# Nanobody changes against a DUF4440 domain-containing protein

Target, a DUF4440 domain-containing protein: MTTPQDAIAARRKLTNKLIAAKDAARLRPFFDPRITLIAGDGSLLLGAEDVLAAFAGQFADKGFVAYVRTTEDITLDAEGARAAERGRWVGTWKDAAEQSGTYLATWKKVTGQWVIENELFVTLA

Starting nanobody, numbered sequentially along the chain: QLQLVESGGGLVQAGGSMRLSCAASRNISTYSMGWHRQAPGKQRELVAKIGLYLTNYADSVKGRFTISRDNTKNTVYLQMNSLKVEDTAVYYCAASDFLANRKYWGQGTQVTVSS

Backbone model:
């Protein structure tokens, strides 16, 4: 049986794969058009265009290897329409020290598919 | 590799003004930009930061310093007014992508405020 939690976790894993492939365009379907993202330094990004541009900028750094986001918990709302995710992330580069931290995300189900509504990242190391 | 070059530092009398510039080697529109400073014997500290929508300032410089950016020129500025002797430091331009995972640093520019 595939739970909503399993579906969301699988989509998180797909985003990790696309980030490693440095394919910003294919990330678009994972984001709500009006996504809000607070980056690890407190920077605010509004809308999928800001988020995708940020990924494209990061992918232009030839030393960048990947961000890996690992889901630790997913909780559904009562109606099964939105979900809260929390987890940890790791960023790696060929030519710099690894970074890591935590994140929170909200997801919503749109026409049968889970998309990221909001994300909040904190850099810890 | 993003490279950052600061300019505009030097000697200034207390109460005076100075503007620092930071030229980036590529488009910075997808980066959070900032200024840090390090006085002798102290740890490097954030002075000001600018993203797409928000700016942040250290309490010690609020009302006196203004950060701004010109993405068409790939340049970030720090306007420093009402300078104090305690503002004396090496000032470093910093950049990180908006995902805030890797930070790039300039070589620094000395600002010396004389009484």
């Amino acid at each position: 049986m595939t739970t909503p939690q399993d579906a969301i976790a699988a989509r998180r894993k797909l985003t990790n794969k696309l980030i490693a492939a440095k394919d910003a365009a294919r990330l678009r379907p994972f984001f709500d058009p009006r996504i809000t993202l607070i980056a690890g330094d407190g920077s605010l990004l509004l809308g999928a265009e800001d988020v995708l541009a940020a990924f494209a900028g990061q992918f232009a750094d030839k030393g960048f290897v990947a961000y890996v986001r690992t889901t630790e918990d997913i909780t559904l709302d009562a109606e099964g329409a939105r979900a809260a995710e929390r987890g940890r992330w790791v960023g790696t580069w060929k030519d710099a020290a690894e970074q890591s931290g935590t994140y929170l995300a909200t997801w919503k189900k749109v026409t049968g598919q889970w998309v990221i509504e909001n994300e909040l990242f904190v850099t810890l190391a | 590799q993003l490279q950052l070059v600061e300019s505009g530092g030097g000697l200034v009398q207390a109460g005076g003004s100075m503007r620092l510039s930071c030229a980036a080697s590529r488009n910075i529109s997808t980066y959070s930009m900032g200024w840090h400073r390090q006085a002798p014997g102290k740890q490097r500290e954030l002075v000001a930061k600018i993203g797409l929508y928000l700016t942040n300032y250290a309490d010690s410089v609020k009302g006196r310093f203004t950060i701004s950016r010109d993405n068409t020129k790939n340049t970030v500025y720090l306007q420093m007014n009402s300078l104090k002797v305690e503002d004396t430091a090496v000032y470093y331009c910093a950049a990180s992508d908006f995902l805030a995972n890797r930070k790039y640093w300039g070589q620094g520019t000395q600002v010396t405020v004389s009484s």

All structures and binding effects here were predicted by a model, and experiments might show something different.

## Round 1: L52N/A100H

In the starting design, the first template, binder L52 in CDR2 rested against target D50, and A100 in CDR3 grazed target Q99. Together, L52N/A100H was predicted to be deleterious. N52 made only faint contact, while H100 lay against target Y67 and W89 and formed a backbone hydrogen bond to target T123. Lost packing or the bulk of histidine may have outweighed those gains.

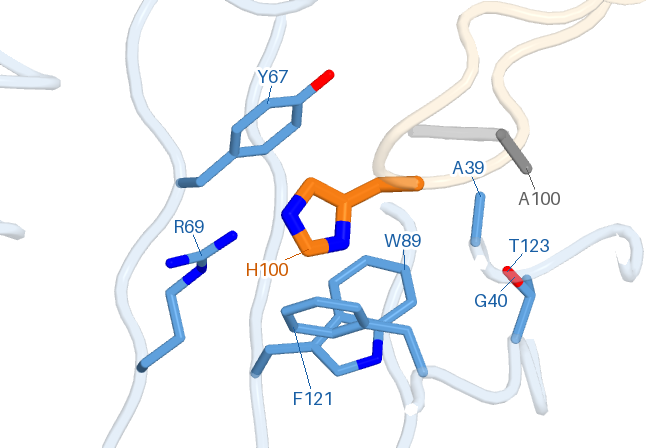
A100H near target Y67, W89 and T123, with the old side chain gray, the new one orange and target residues blue. Dashes in these pictures mark polar contacts in a single prediction; the description keeps to bonds found in a majority of the models.

## Round 2: N101L/Y104N

Both changes fell in CDR3, where the N101 backbone hydrogen-bonded to target Q99 and Y104 to target D61. The pair was predicted to be neutral and was not kept. L101 packed against target G40, D41 and T123, N104 had no lasting contact, and binder R102 left target A96. New packing may have offset the lost bonds.

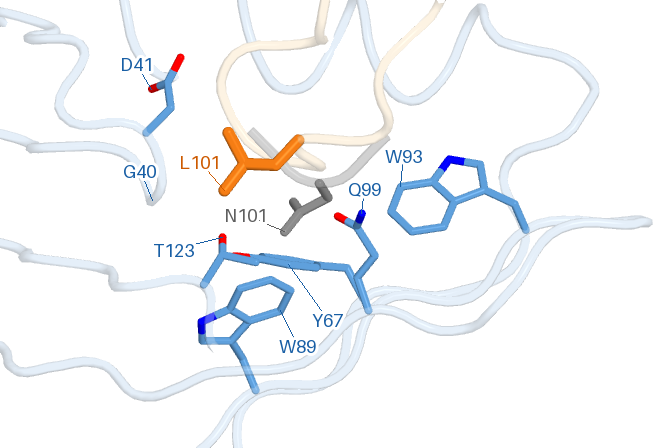
N101L beside target G40, D41, Q99 and T123.

## Round 3: Y53R/F98Y/N101S

Binder Y53 in CDR2 covered target L44, L45 and L46 and hydrogen-bonded to target D50. In CDR3, F98 touched target S43 and L45, and N101 bonded to target Q99. The predicted effect was deleterious.

R53 formed a salt bridge with target D50 but, of the leucines, retained only L46. Y98 met target L45 and A54, S101 bonded to the target D41 backbone, and binder R102 lost target D61 and A96. Arginine probably covered the leucine patch less well than a ring, though that change was not isolated.

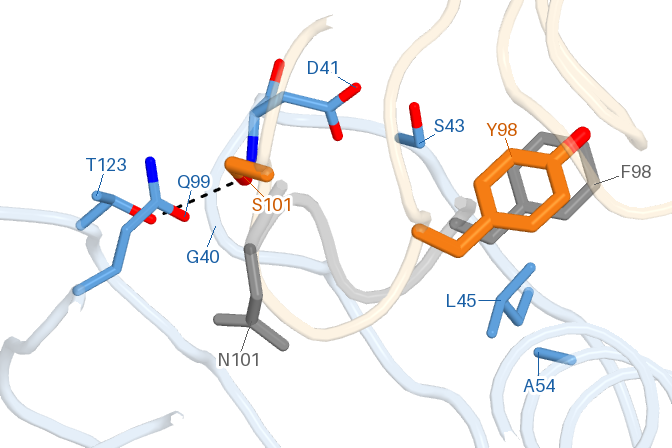
N101S and F98Y with target D41, S43, L45 and A54.

## Round 4: S96N/L99S/R102I

In CDR3, S96 brushed target D41 and L99 sat against target F55 and Y67. Binder R102 formed salt bridges with target D61 and D95 and also contacted target W93, A96 and Q99. This combination was predicted to be strongly deleterious, and the variant could not be placed reliably. Removing both a hydrophobic anchor and a paired charge was a plausible cause.

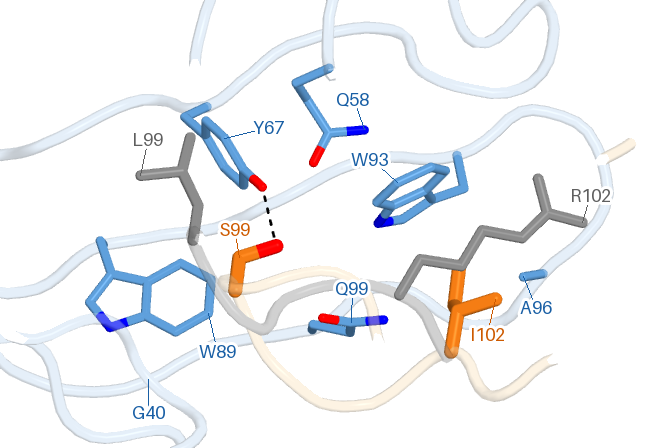
R102I and L99S with target Y67, W89, W93 and A96.

## Round 5: Y53F/F98Y/Y104F

These changes removed hydroxyls from binder Y53 and Y104, which bonded to target D50 and D61, and added one to F98, beside target S43 and L45. The prediction was strongly deleterious. No dependable pose emerged, so the explanation remained tentative: phenylalanine preserved the rings but could not donate hydrogen bonds to the aspartates.

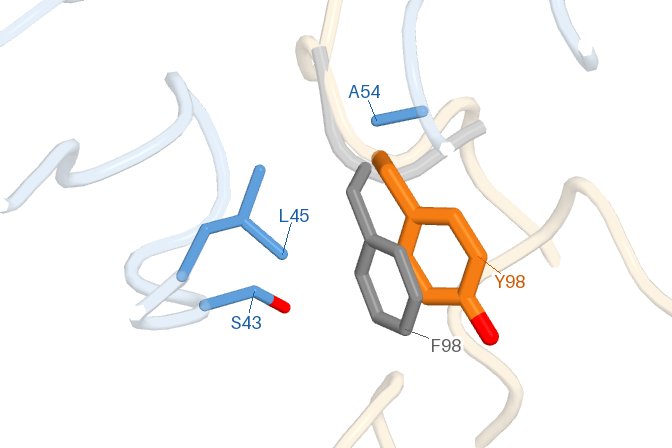
F98Y with target S43, L45 and A54.

## Round 6: R102L

Leucine replaced binder R102, which bridged target D61 and D95 and lay along target W93 and A96. This single change was predicted to be deleterious. L102 only skimmed target Q99. Binder Y53 and S96 gained hydrogen bonds to target L46 and D41, while binder T30 lost target A53. The new bonds apparently could not replace a positive charge between the aspartates.

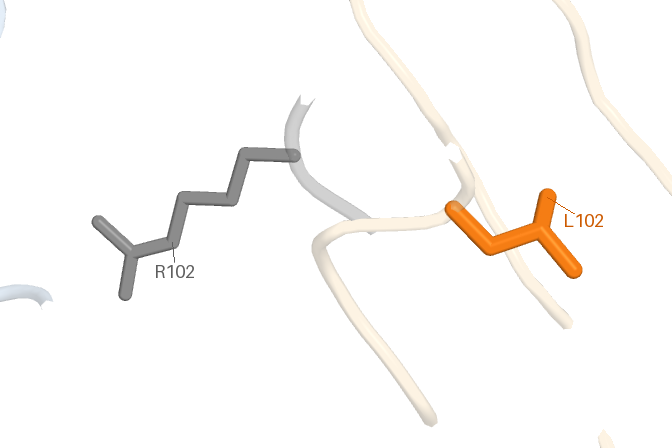
R102L, with the old binder laid onto the new pose.

## Round 7: N101Y

Binder N101, whose backbone bonded to target Q99, became tyrosine. The change came out as neutral in the prediction, and the template stayed. Y101 settled against target Y67, W89 and W93 and hydrogen-bonded to target R69. The contacts did not explain why this added aromatic packing brought no benefit.

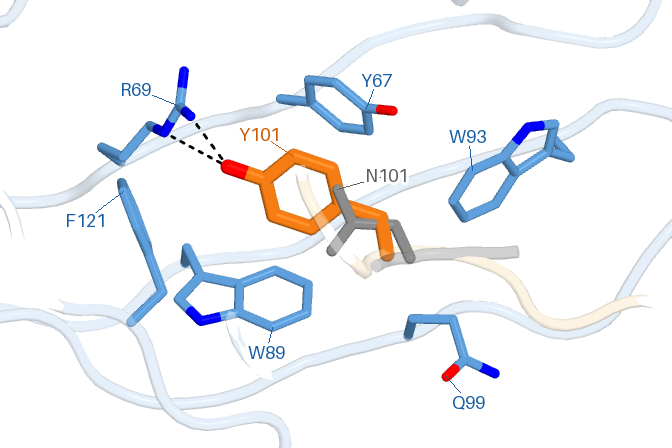
N101Y among target Y67, R69, W89 and W93.

## Round 8: R102S

Serine took the place of binder R102, the partner of target D61, D95 and W93. A strongly deleterious effect was predicted, with no trustworthy pose. Serine lacked both the charge and the long aliphatic stem of arginine, which may be why it fared even worse than leucine.

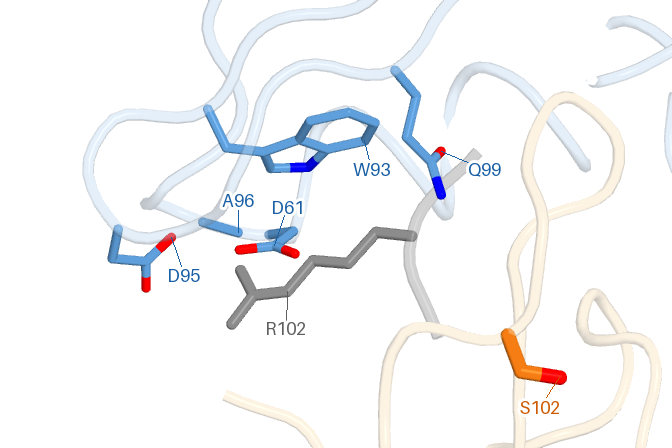
R102S laid onto the earlier design's pose, with target D61, W93 and D95.

## Round 9: T30D/L52K

Binder T30 in CDR1 leaned on target A53, and L52 on target D50. Giving both positions a charge was predicted to be deleterious. K52 formed a salt bridge with target D50 and binder S96 bonded to target D41, but D30 hardly reached target A53. The cost of stripping water from charged groups may have exceeded the return.

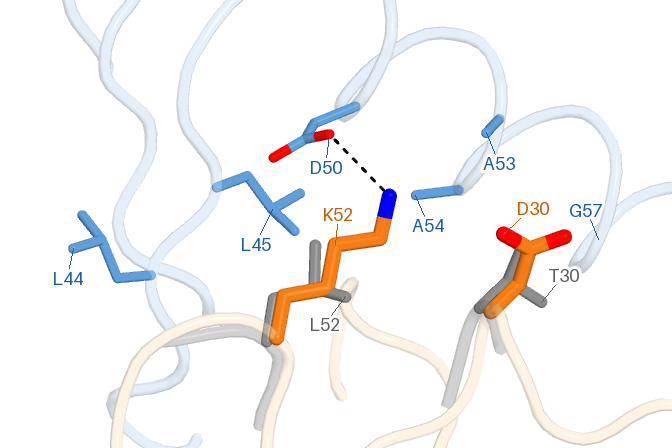
L52K and T30D near target D50, A53 and A54.

## Round 10: F98M

Methionine replaced binder F98, which lay against target S43 and L45. The change was predicted to be beneficial and entered the template. M98 packed against target L45 without gaining a partner. A flexible hydrophobic chain perhaps fitted this strand better than a rigid ring, although the contacts alone did not show why.

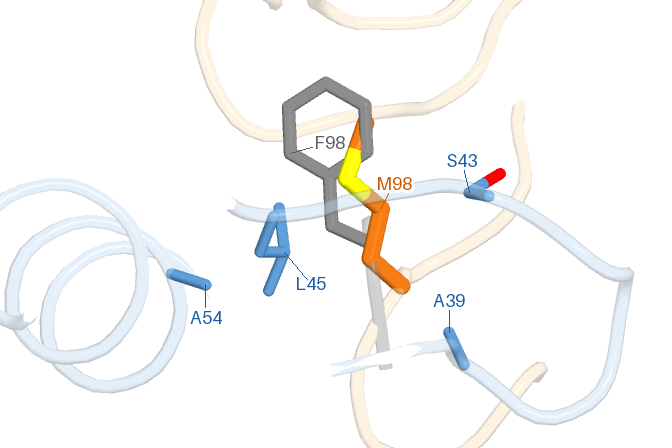
F98M beside target A39, S43, L45 and A54.

## Round 11: R26Q/S32T/Y53W

In CDR1 of the new template, R26 grazed target G57, A60 and D61, and S32 bonded to target S43. Binder Y53 spanned target L44 to L46 and D50. The three changes were predicted to be strongly deleterious.

Q26 had no stable contact, and T32 kept its bond. W53 still bonded to target D50 but lost target L45, while binder L54 came off target L44 and N101 lost its bond to target T123. The larger ring may have disturbed the fit of CDR2 along the leucines.

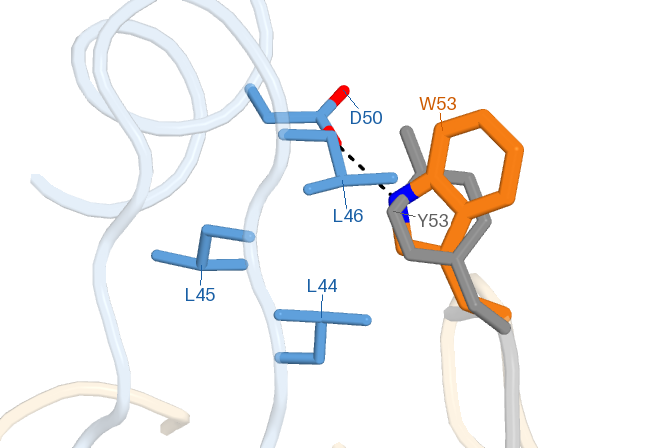
Y53W with target L44, L45, L46 and D50.

## Round 12: L52R/N101S

In this template, binder L52 touched target L45 and D50, while N101 lay against target G40 and D41 and bonded to target T123. The predicted outcome was deleterious. R52 paired with target D50 but gave up L45, and S101 made only glancing contacts. As with lysine, a salt bridge from position 52 seemed insufficient to cover the accompanying losses.

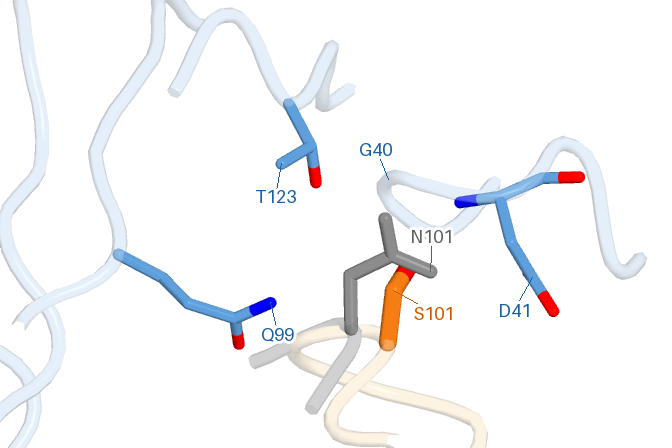
N101S near target G40, D41, Q99 and T123.

## Round 13: L54I/N101G

Binder L54 in CDR2 rested on target L44, and N101 on target G40, D41 and T123. This pair was predicted to be beneficial, and both changes joined F98M in the template. I54 kept target L44, whereas G101 merely brushed target D41 and Q99. Glycine may have eased the CDR3 backbone, or isoleucine may have fitted better; no added contact accounted for the gain.

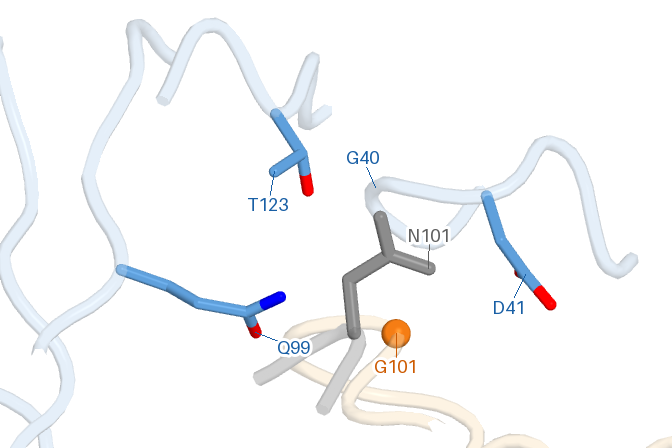
N101G near target G40, D41, Q99 and T123.

## Round 14: L52A/D97E

Binder L52 contacted target L45 and D50, and D97 in CDR3 touched target Q58 and bonded to target Y67. In combination, the changes were predicted to be deleterious. A52 scarcely reached target L44. E97 bonded to target Q58 but approached target D61, and binder S96 lost its bond to target D41. Charge repulsion or reduced packing could have contributed in this setting.

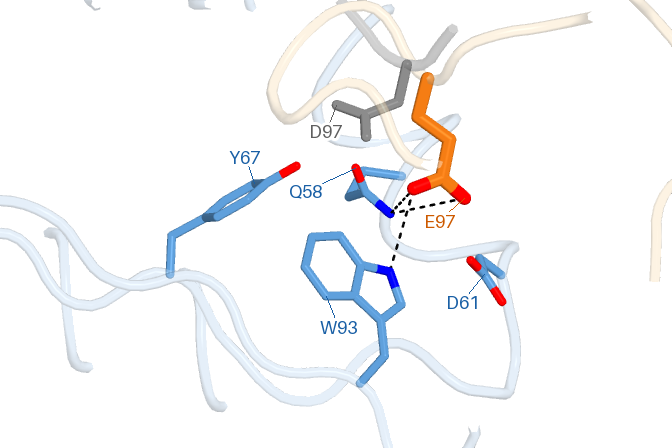
D97E with target Q58, D61, Y67 and W93.

## Round 15: D97E

Binder D97, next to target Q58 and Y67, was lengthened on its own. The prediction was neutral, so the template kept aspartate. E97 bonded to target Q58 instead of Y67, binder K49 lost its salt bridge to target D41, and M98 came off target L45. The previous penalty therefore probably depended on L52A.

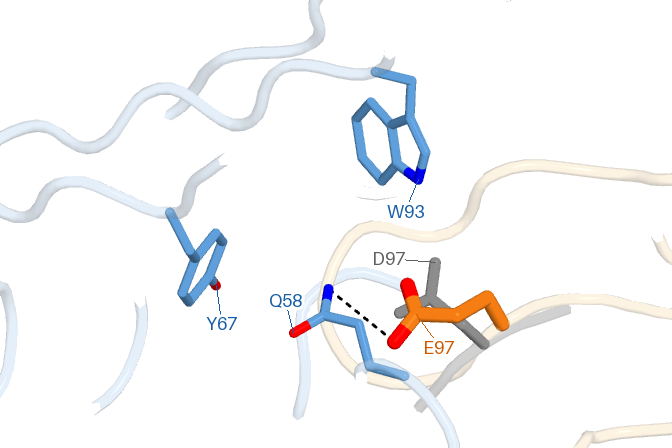
D97E with target Q58, Y67 and W93.

## Round 16: I54L/N56Y

In CDR2, I54, against target L44, reverted to leucine, and N56, which had no regular partner, became tyrosine. Predicted to be neutral, the pair was not carried forward. L54 kept target L44 and Y56 remained unengaged. Binder S32 gained a bond to target S43, while K49 lost its salt bridge. This hinted that glycine had mattered more than isoleucine in round 13.

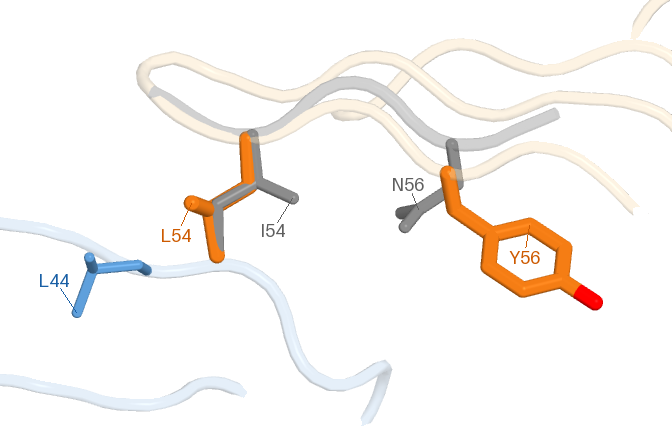
I54L and N56Y with target L44.

## Round 17: L52W/Y53N

Binder L52 and Y53 together covered target L44, L45, L46 and D50. Replacing both was predicted to be strongly deleterious. W52 packed against target L45, D50 and A53, but N53 only bonded to the target L44 backbone. Among other shifts, binder T30 moved from target A53 and A54 to G57, and K49 lost its salt bridge. A neighbouring ring apparently could not substitute for tyrosine at 53.

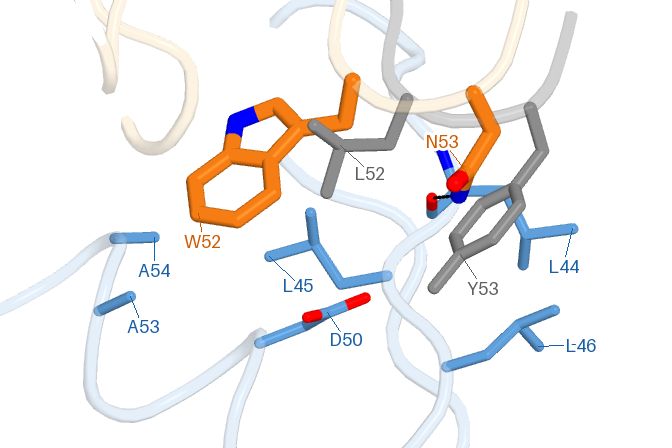
L52W and Y53N along target L44, L45, L46 and D50.

## Round 18: K49A/L52F

Binder K49 in CDR2 held target D41 through a salt bridge and a hydrogen bond to its backbone, while L52 met target L45 and D50. The computed effect was strongly deleterious. F52 kept the leucine's partners, but A49 had none, and binder T30, Y53 and I54 each lost packing. Losing the lysine anchor seemed the likelier cause, though it was not tested alone.

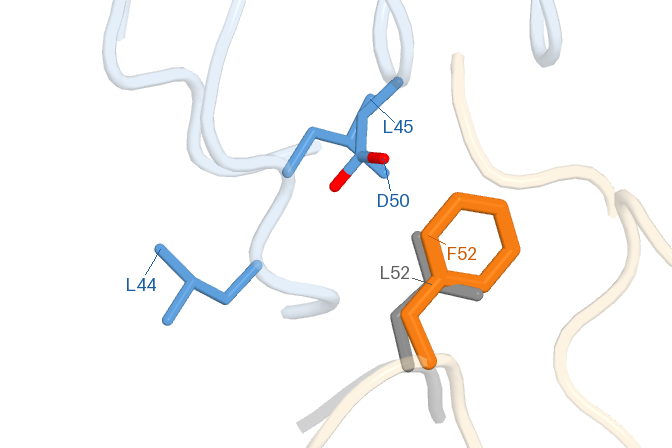
L52F with target L44, L45 and D50.

## Round 19: Y31F/L52A/D97E

Binder Y31 in CDR1 grazed target G57, L52 touched target L45 and D50, and D97 engaged target Q58 and Y67. The set was predicted to be beneficial and became the template.

F31 made no persistent contact, A52 brushed target L44, and E97 lay against target G57 and Q58 without crowding D61. Binder L99 gained target L37, and the G101 backbone bonded to target Q99. Binder K49 lost its salt bridge, S96 its bond to target D41, and A100 its packing against target Y67. Only Y31F separated this variant from round 14, so it made the difference in this background. Its own contacts did not explain how, suggesting an indirect effect on loop position.

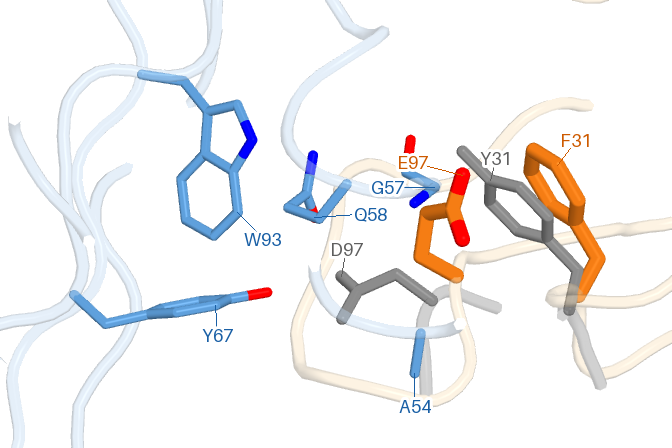
D97E and Y31F near target G57, Q58 and Y67.

## Y31F/L52A/L54I/D97E/F98M/N101G

The best design overall, predicted to be a large improvement on the start, was: QLQLVESGGGLVQAGGSMRLSCAASRNISTFSMGWHRQAPGKQRELVAKIGAYITNYADSVKGRFTISRDNTKNTVYLQMNSLKVEDTAVYYCAASEMLAGRKYWGQGTQVTVSS

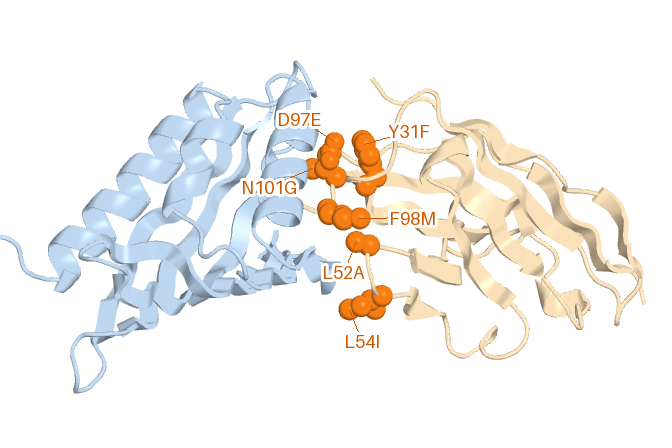
The whole final complex, with the target pale blue, the binder pale orange and side chains that differ from the start as orange spheres.

The predictions favored arginine at binder 102, between target D61 and D95, and tyrosine at 53, covering target L44 to L46 while bonding to D50. They also favored keeping binder K49 at the target D41 backbone and hydrophobic L99 against target L37, A54, F55 and Y67. Of these anchors, only R102 was tested alone.

Around them, the models preferred methionine to phenylalanine at binder 98, beside target L45. They accepted leucine or isoleucine at 54, either acid at 97, and varied residues at 101, with glycine in the best design. Small binder residues completed the interface, T30 against target A53 and A54 and A100 against target W89.

The predictions disfavored removing the charge at binder 102, and every combination that replaced K49, Y53 or L99. Variants with polar, charged or aromatic residues at 52 also fared poorly, and alanine there succeeded only alongside Y31F/D97E. Extra salt bridges or aromatic contacts did not by themselves secure better predicted binding.